The binder covers a stretch of the target where strands and loops meet a helix, a surface of tyrosines, nonpolar side chains and positive charges. The target is a type I restriction enzyme HsdR N-terminal domain-containing protein from Saprospiraceae, possibly just one domain of it.

Target sequence: MPLVFDLLPFARQLDFKYVNGEQRLFDLTRKTYLKVSPEEIVRQSLILKLVNDFSFPISRMKSEYEIYNNQLVKRIDLLIYNRKGMPLMIIETKAPSIKLNQKAIDQVVFYNNVIFAPWLMVANGSEALLASIDFETGKTTEFFEFPNNLNKL

Starting minibinder, 90 residues: SLEEKIKKAVEALKKLIEAVLNGASAEEIKKAILDFFKAQKGVPDEDVDFNGVTEKDIRFIVDQANFAMQGKNDEESREKLKRILEILNQ

A model of the two together, with the target as the first chain:
């Protein structure tokens, strides 16, 4: 069952502007204005939540991290790093209309075969699926509450 | 001791860089990454910088290892890895 993970308050704080009559959205990680999309709104809202609620620095975040799995290029929406320079969490964002299920988190587990992040998350702006992986035992643990100590992990 | 834990982490990091530079297999690079992760676990966060090699440099090394596991490499990144390895060998 997904946990409640409401990004709406942060969506209201996003930096939008018009460029040549088209609405653009500021990307905090790349310091540039991007084309607006439902998924991008969720992603930028999540970045704001990480900064504001967890004091997580933008400098330890990477958007659209490329991986190559069987010669297919995939992009992880957001990868965050711990204070030691290692991957901490892979985050996949979905449009608000997309219902989250176990297949979404299983897909992120598959991508993690080349990243080795101990935390995995899928979020759609109102709910999230959250899991951790212990690489020594191979065990995956699903979480129904967001860890308040994320920045200290 | 803390100094022994730092030495182990530095040696694991050197081996990871060498595996990438020597074109080691994906399995060998994966092992080197996990070995470094285990060694670094024993080093407190405030001691993460190794002889002038910073958290940002470590992030770069791990990213390059992940790209190398996927068959991706470029010359500019290789030169930076060589410079970091030279620092670690001092």
């Amino acid at each position: 069952m997904p946990l409640v993970f409401d990004l709406l308050p942060f969506a209201r704080q996003l930096d939008f502007k018009y460029v040549n009559g088209e609405q653009r959205l500021f990307d905090l990680t790349r310091k540039t204005y991007l084309k607006v999309s439902p998924e991008e709104i969720v992603r930028q809202s999540l970045i704001l939540k990480l900064v504001n609620d967890f004091s997580f620095p933008i400098s330890r975040m990477k958007s659209e991290y490329e991986i190559y799995n069987n010669q297919l290029v995939k992009r992880i929406d957001l990868l965050i790093y711990n204070r030691k320079g290692m991957p901490l969490m892979i985050i996949e964002t979905k449009a608000p209309s997309i219902k989250l299920n176990q297949k979404a988190i299983d897909q992120v587990v598959f991508y993690n075969n080349v990243i080795f992040a101990p935390w995995l998350m899928v979020a759609n702006g109102s709910e999230a699926l959250l899991a951790s992986i212990d690489f020594e035992t191979g065990k995956t643990t699903e979480f129904f509450e967001f860890p308040n100590n994320l920045n200290k992990l | 001791s803390l100094e022994e834990k730092i030495k182990k982490a530095v040696e694991a990091l050197k081996k990871l860089i060498e595996a990438v530079l020597n074109g080691a297999s994906a399995e060998e690079i994966k092992k080197a990454i996990l070995d470094f992760f285990k060694a670094q676990k024993g080093v407190p966060d405030e001691d993460v910088d190794f002889n002038g090699v910073t958290e940002k440099d470590i992030r770069f090394i791990v990213d390059q290892a992940n790209f190398a596991m996927q068959g991706k490499n470029d010359e500019e990144s290789r030169e930076k890895l060589k410079r970091i390895l030279e620092i670690l060998n001092q």

All structures and binding effects described here come from computer prediction, not laboratory testing. Each variant carries one or more swaps in the binder and is compared with the parent, the best design so far.

## Aspartate at 70

Binder Gln70, in helix 3, rests against target Ile67, Tyr68 and Val114 and hydrogen-bonds to the Tyr68 backbone. How does the p.Gln70Asp variant bind compared with the parent?

It is predicted to bind more weakly. Asp70 touches only Tyr68, and binder Asn66 loses its hydrogen bond to the target Val114 backbone. Aspartate is probably too short, and lacks glutamine's amide donor.

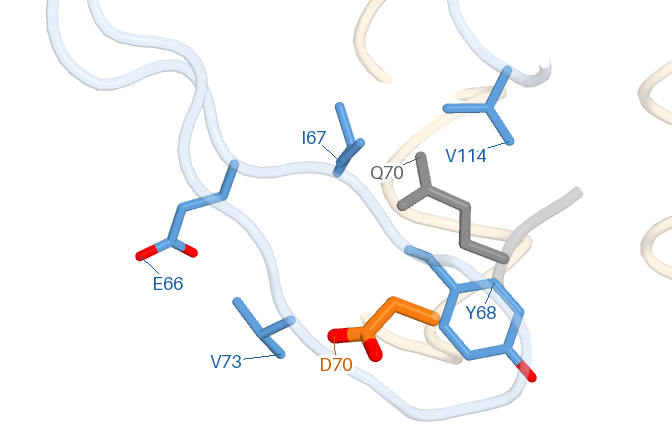
Position 70 in p.Gln70Asp near target Ile67, Tyr68 and Val114, with the old side chain gray, the new one orange and target residues blue. The close-ups each come from a single predicted structure, whose polar contacts are dashed; the text follows the consensus of the predictions, so the two can differ.

## Positions 59 and 69

Consider p.Arg59Leu + p.Met69Glu, both in helix 3. Arg59 hydrogen-bonds to the target Ser59 backbone and lies against Tyr81 and Gly85, while Met69 touches target Val114 and Phe116. Does the pair raise, lower or preserve binding?

It lowers predicted binding sharply, and no reliable complex emerges. Leucine cannot make arginine's side-chain hydrogen bond, and glutamate brings charge to a nonpolar patch; either could be responsible.

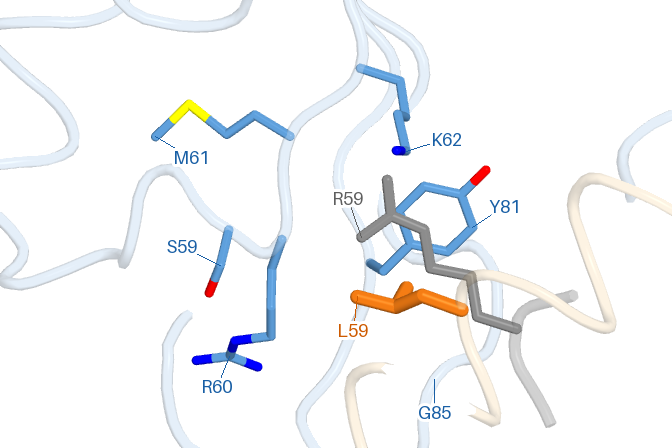
The p.Arg59Leu swap beside target Ser59, Tyr81 and Gly85.

## Tryptophan at 70

Judge p.Gln70Trp, which replaces the glutamine bonded to the target Tyr68 backbone: does binding drop?

Yes, predicted binding drops steeply, and the binder's placement becomes uncertain. A rigid double ring may be unable to fit among target Ile67, Tyr68 and Val114 while keeping that bond.

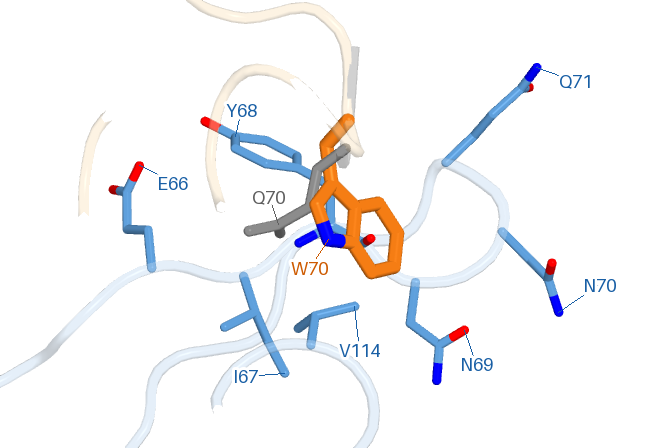
The p.Gln70Trp variant laid onto the parent's pose, near target Ile67, Tyr68 and Val114.

## Along helix 3

Binder Glu55 touches target Lys84 and Gly85, Arg59 bonds to the target Ser59 backbone, Asp63 hydrogen-bonds to target Tyr65 and Tyr81, and Phe67 leans on Tyr65. Is binding lower or higher after p.Glu55Met + p.Arg59Pro + p.Asp63Val + p.Phe67Ile?

Far lower, by prediction, with no dependable pose. Hydrogen-bonding side chains disappear and a proline enters the helix, both plausible costs that cannot be separated here.

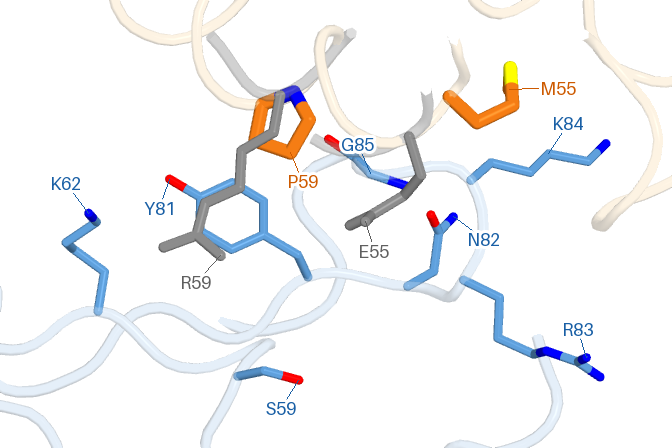
The p.Arg59Pro and p.Glu55Met swaps near target Ser59, Tyr81, Lys84 and Gly85.

## Positions 38, 55, 63 and 67

Binder Lys38, in helix 2, only grazes target Glu136. Binder Glu55 meets target Lys84 and Gly85, while Asp63 and Phe67 both touch target Tyr65. How does p.Lys38Arg + p.Glu55Asn + p.Asp63Arg + p.Phe67Tyr compare with the parent?

Modelled binding is weaker, and the pose is too uncertain to read. A long arginine may sit poorly between the target tyrosines that Asp63 bridged, but no swap is isolated.

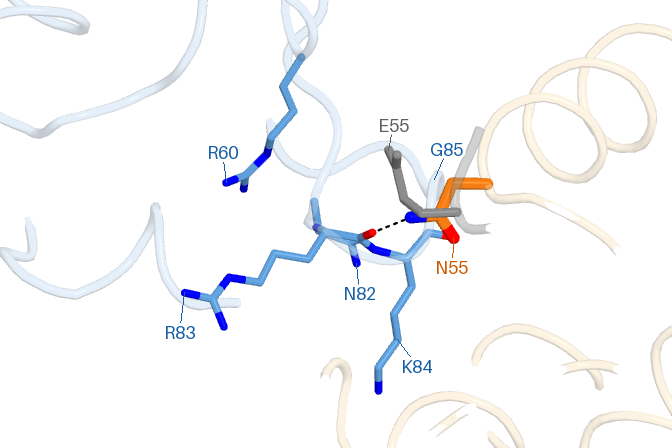
The p.Glu55Asn swap near target Arg83, Lys84 and Gly85.

## Proline at 55

Consider p.Glu55Pro, early in helix 3, where the glutamate lies against target Lys84 and Gly85. Does it raise, lower or preserve binding?

It raises predicted binding, and this variant becomes the parent. Pro55 touches Lys84, binder Asp45 now packs against that lysine too, and binder Gln40 shifts a hydrogen bond from its backbone to its side chain. Proline is often tolerated near a helix's start and may help settle this region, though the contacts offer no clear explanation.

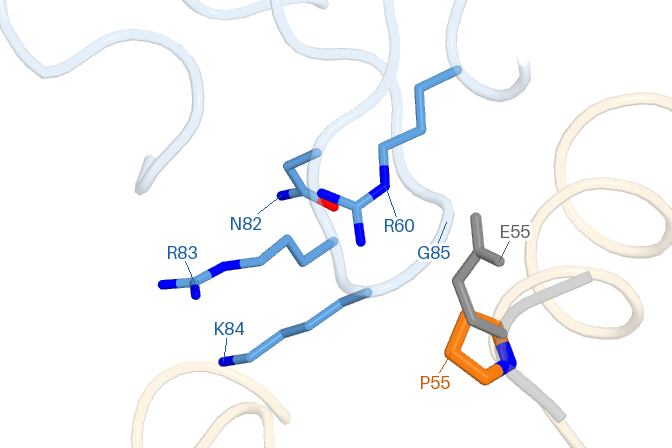
The p.Glu55Pro swap near target Arg83, Lys84 and Gly85.

## Phenylalanine at 30

Binder Lys30, in helix 2, leans on target Phe116. Judge p.Lys30Phe: does binding drop?

Yes, it drops in the prediction. The binder adopts a different pose, with Phe30 against target Ala11, Pro38, Ile41, Val42 and Pro96. An exposed aromatic ring may favor a competing nonpolar patch.

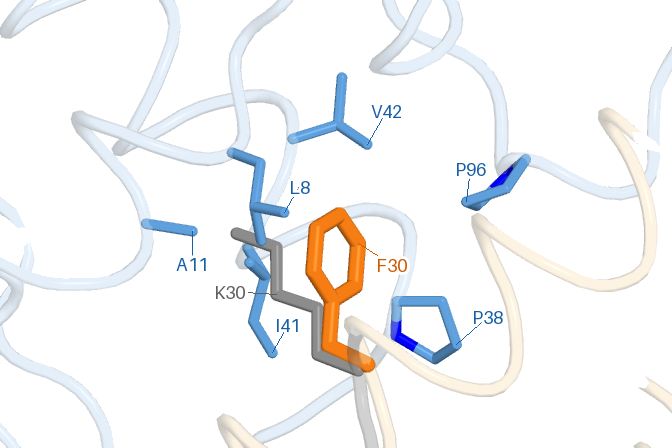
The p.Lys30Phe swap with the old binder laid onto the new pose, near target Ala11, Pro38, Ile41, Val42 and Pro96.

## Aspartate at 34

Binder Leu34, in helix 2, contacts target Phe116 and Phe135. Is binding lower or higher after p.Leu34Asp?

It is computed to be much lower. Asp34 keeps Phe116 but loses Phe135, and binder Arg59 gives up a backbone hydrogen bond with target Gly85. The two rings probably make a poor setting for a short, charged side chain.

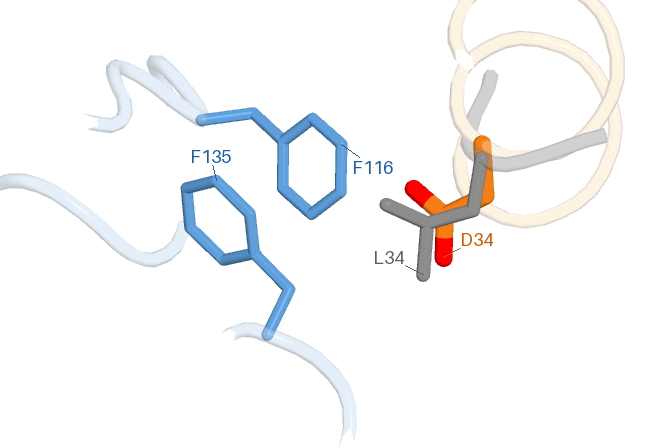
The p.Leu34Asp swap beside target Phe116 and Phe135.

## Leucine at 55

Binder Pro55 sits against target Lys84. How does the p.Pro55Leu variant bind compared with the parent?

It is predicted to bind far more weakly, with no trustworthy pose to explain why. A branched, nonpolar side chain may be ill suited to this charged target loop.

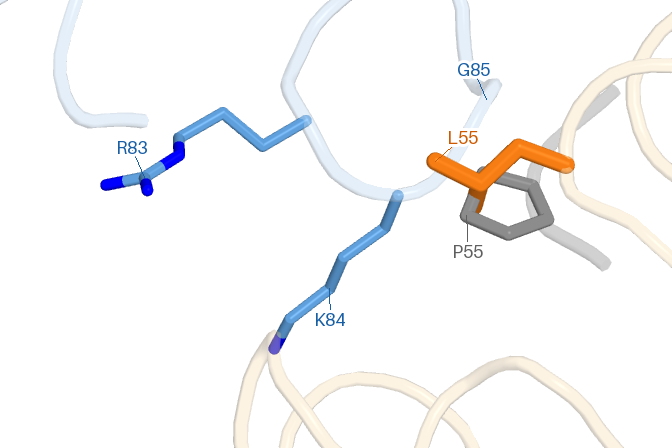
The p.Pro55Leu swap near target Arg83, Lys84 and Gly85.

## Positions 40, 48, 55 and 59

Consider p.Gln40Leu + p.Val48Leu + p.Pro55Ile + p.Arg59Asn. Binder Gln40, in helix 2, hydrogen-bonds to target Lys84 and touches Met86; loop residue Val48 and Pro55 flank Lys84; Arg59 bonds to the target Ser59 and Gly85 backbones. Is binding raised, lowered or preserved?

Predicted binding is greatly lowered, and the complex is poorly defined. Asparagine's short reach and another branched residue at 55 are suspects, but neither is tested alone.

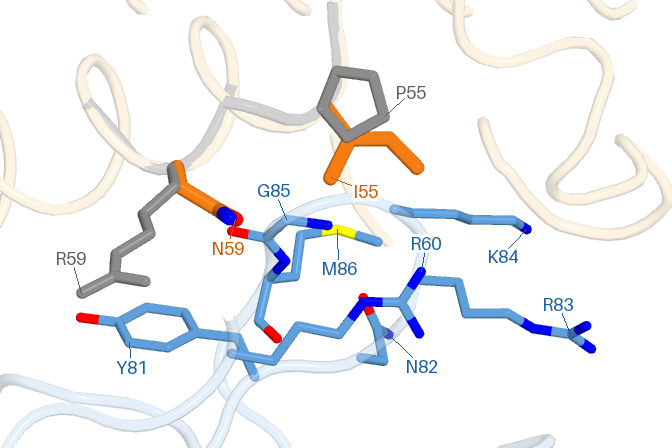
The variant carrying p.Arg59Asn and p.Pro55Ile laid onto the parent's pose, near target Tyr81, Lys84 and Gly85.

## Positions 40, 43, 55 and 56

Binder Gln40, Pro55 and the backbone of loop residue Val43 all engage target Lys84, while Lys56 in helix 3 has no consistent partner. Judge p.Gln40Glu + p.Val43Ile + p.Pro55Glu + p.Lys56Gly: does binding drop?

Yes, computed binding drops, although Glu40 forms a salt bridge with target Lys84 and Glu55 forms one with target Arg60. Ile43 keeps the backbone bond, and Gly56 finds no partner. Exposed salt bridges often contribute little, and undoing the proline or adding a flexible glycine may outweigh them.

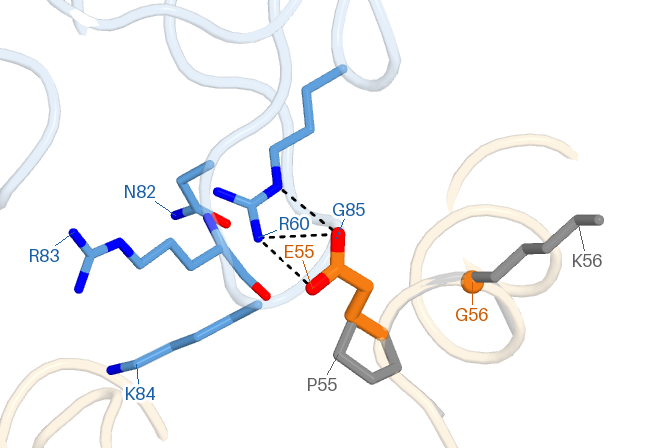
The p.Pro55Glu and p.Lys56Gly swaps near target Arg60, Arg83 and Lys84.

## Phenylalanine at 70

Binder Gln70 still nestles among target Ile67, Tyr68 and Val114, bonded to the Tyr68 backbone. Is binding lower or higher after p.Gln70Phe?

Much lower in the model, which settles on no convincing pose. Phenylalanine cannot donate a side-chain hydrogen bond. Together with aspartate and tryptophan, it suggests that this site needs both glutamine's shape and its amide.

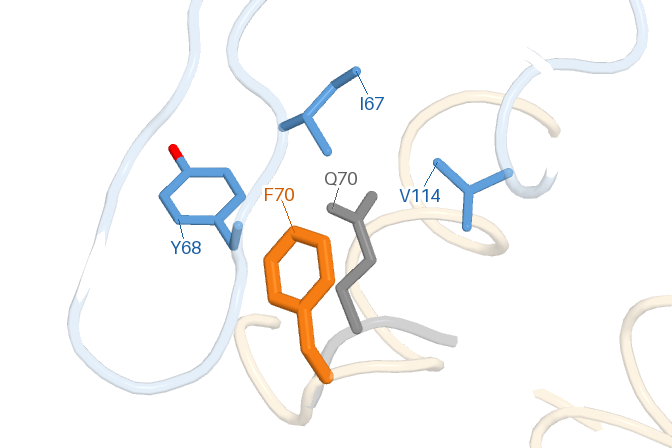
The p.Gln70Phe variant laid onto the parent's pose, beside target Ile67, Tyr68 and Val114.

## Histidine at 59

Binder Arg59 lies on target Tyr81 and Gly85 and hydrogen-bonds to the Ser59 and Gly85 backbones. How does p.Arg59His compare with the parent?

It is expected to bind much more weakly. His59 still touches Tyr81 and Gly85, but both hydrogen bonds vanish. Arginine's long reach and polar tip probably matter, consistent with every earlier variant that replaces it.

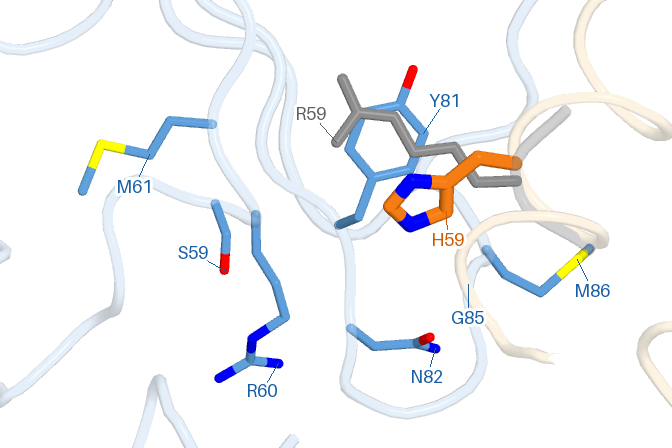
The p.Arg59His swap near target Ser59, Tyr81 and Gly85.

## Positions 66 and 67

Consider p.Asn66Ser + p.Phe67Tyr in helix 3. Asn66 touches target Val114 and hydrogen-bonds to its backbone; Phe67 contacts target Tyr65 and Tyr68. Does the pair raise, lower or preserve binding?

It raises predicted binding substantially, and both swaps pass into the new parent. Ser66 keeps the hydrogen bond with less bulk, Tyr67 stays on Tyr65, and binder Asp63 shifts from Tyr65 toward target Tyr81. The contacts do not explain the gain. Serine may fit more easily, but Tyr67 also appears in an earlier variant predicted to be weaker, and neither swap can be credited alone.

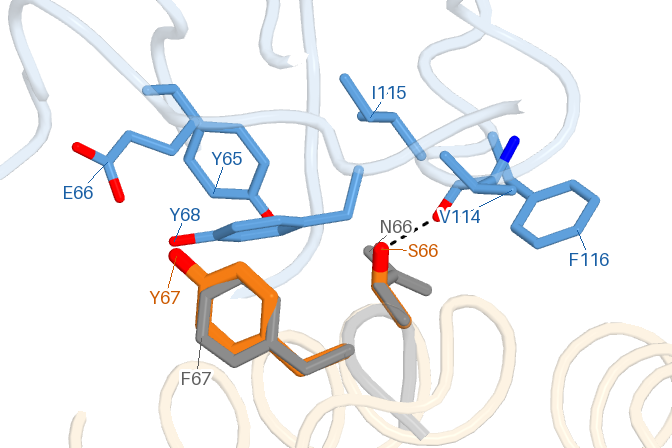
The p.Asn66Ser and p.Phe67Tyr swaps near target Tyr65, Tyr68 and Val114.

## Positions 37, 40, 56 and 63

Binder Phe37, in helix 2, touches target Met86 and Phe116; Gln40 engages target Lys84 and Met86; Lys56 has no steady partner; Asp63 bonds to target Tyr81. Judge p.Phe37Arg + p.Gln40Leu + p.Lys56Leu + p.Asp63Asn: does binding drop?

No, predicted binding climbs, and all four swaps are kept. Arg37 lies against target Met86 and Phe135 and hydrogen-bonds to the Pro87 and Phe116 backbones. Leu40 packs against Lys84 and Met86, retaining its own backbone bond to Lys84. Asn63 bonds to both target Tyr65 and Tyr81, while Leu56 makes no lasting contact. The added hydrogen bonds plausibly help, though the credit belongs to the set.

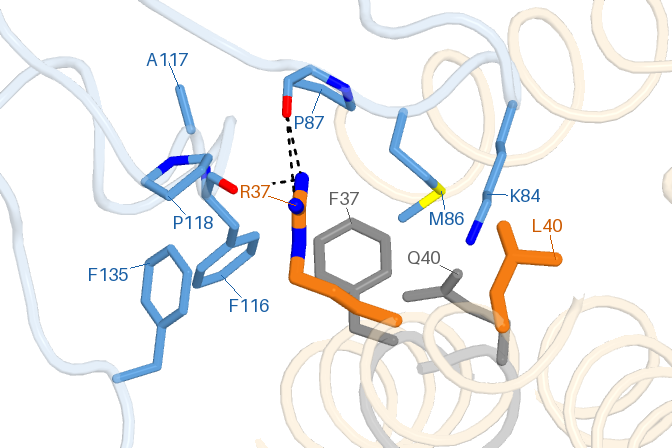
The p.Phe37Arg and p.Gln40Leu swaps near target Lys84, Met86, Pro87, Phe116 and Phe135.

## Glutamine at 55

Binder Pro55 now touches target Arg83 and Lys84. Is binding lower or higher after p.Pro55Gln?

Neither; predicted binding is essentially the same, and the parent stays. Gln55 touches only Lys84. Proline is therefore not essential in this background, and a neutral, polar side chain seems acceptable beside the charged loop.

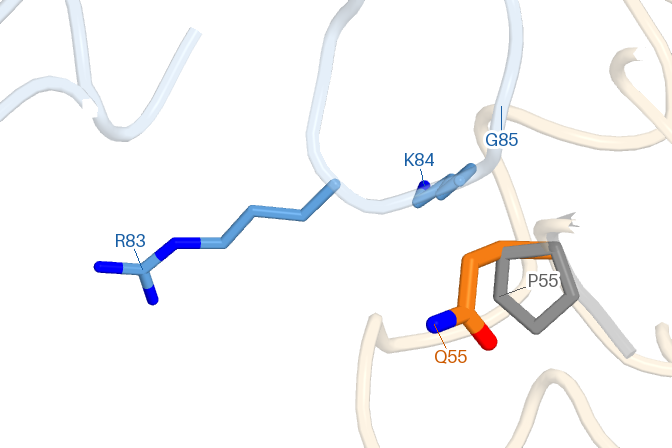
The p.Pro55Gln swap near target Arg83, Lys84 and Gly85.

## What the predictions favor

The best design carries p.Phe37Arg + p.Gln40Leu + p.Glu55Pro + p.Lys56Leu + p.Asp63Asn + p.Asn66Ser + p.Phe67Tyr. It is predicted to bind far better than the starting design, with a confidently modelled interface.

Final sequence: SLEEKIKKAVEALKKLIEAVLNGASAEEIKKAILDFRKALKGVPDEDVDFNGVTPLDIRFIVNQASYAMQGKNDEESREKLKRILEILNQ

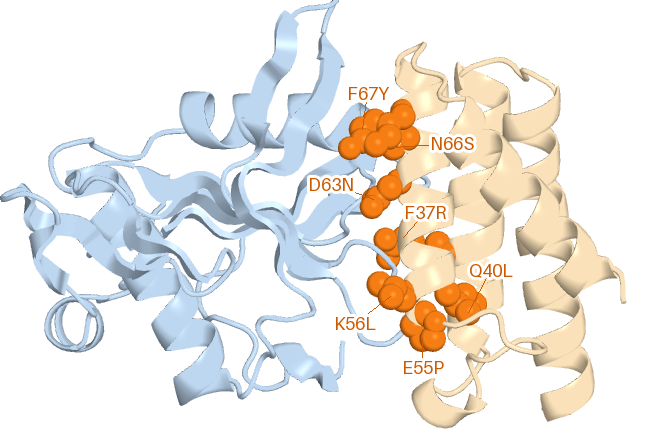
The whole final complex, with the target pale blue, the binder pale orange and side chains that differ from the start as orange spheres.

The predictions favor side chains that reach the target's exposed backbone. Binder Arg59 bonds to target Ser59, and binder Gln70 to target Tyr68; every variant replacing either fares worse. Binder Arg37 and Ser66 make similar bonds, though each arrives with other swaps.

Around those anchors, the models favor nonpolar binder Leu34 against target Phe116 and Phe135, and binder Leu40 against target Met86 and Lys84. Binder Asn63 offers a compact polar group to target Tyr65 and Tyr81, with aromatic Tyr67 alongside. Facing target Arg83 and Lys84, binder position 55 takes proline or glutamine, while binder Asp45 supplies a salt bridge to Arg83.

The predictions argue against aspartate at binder position 34, leucine at 55, shorter side chains at 59, aspartate or aromatic rings at 70, and phenylalanine at 30, which shifts the modelled pose. Extra salt bridges do not by themselves ensure better predicted binding.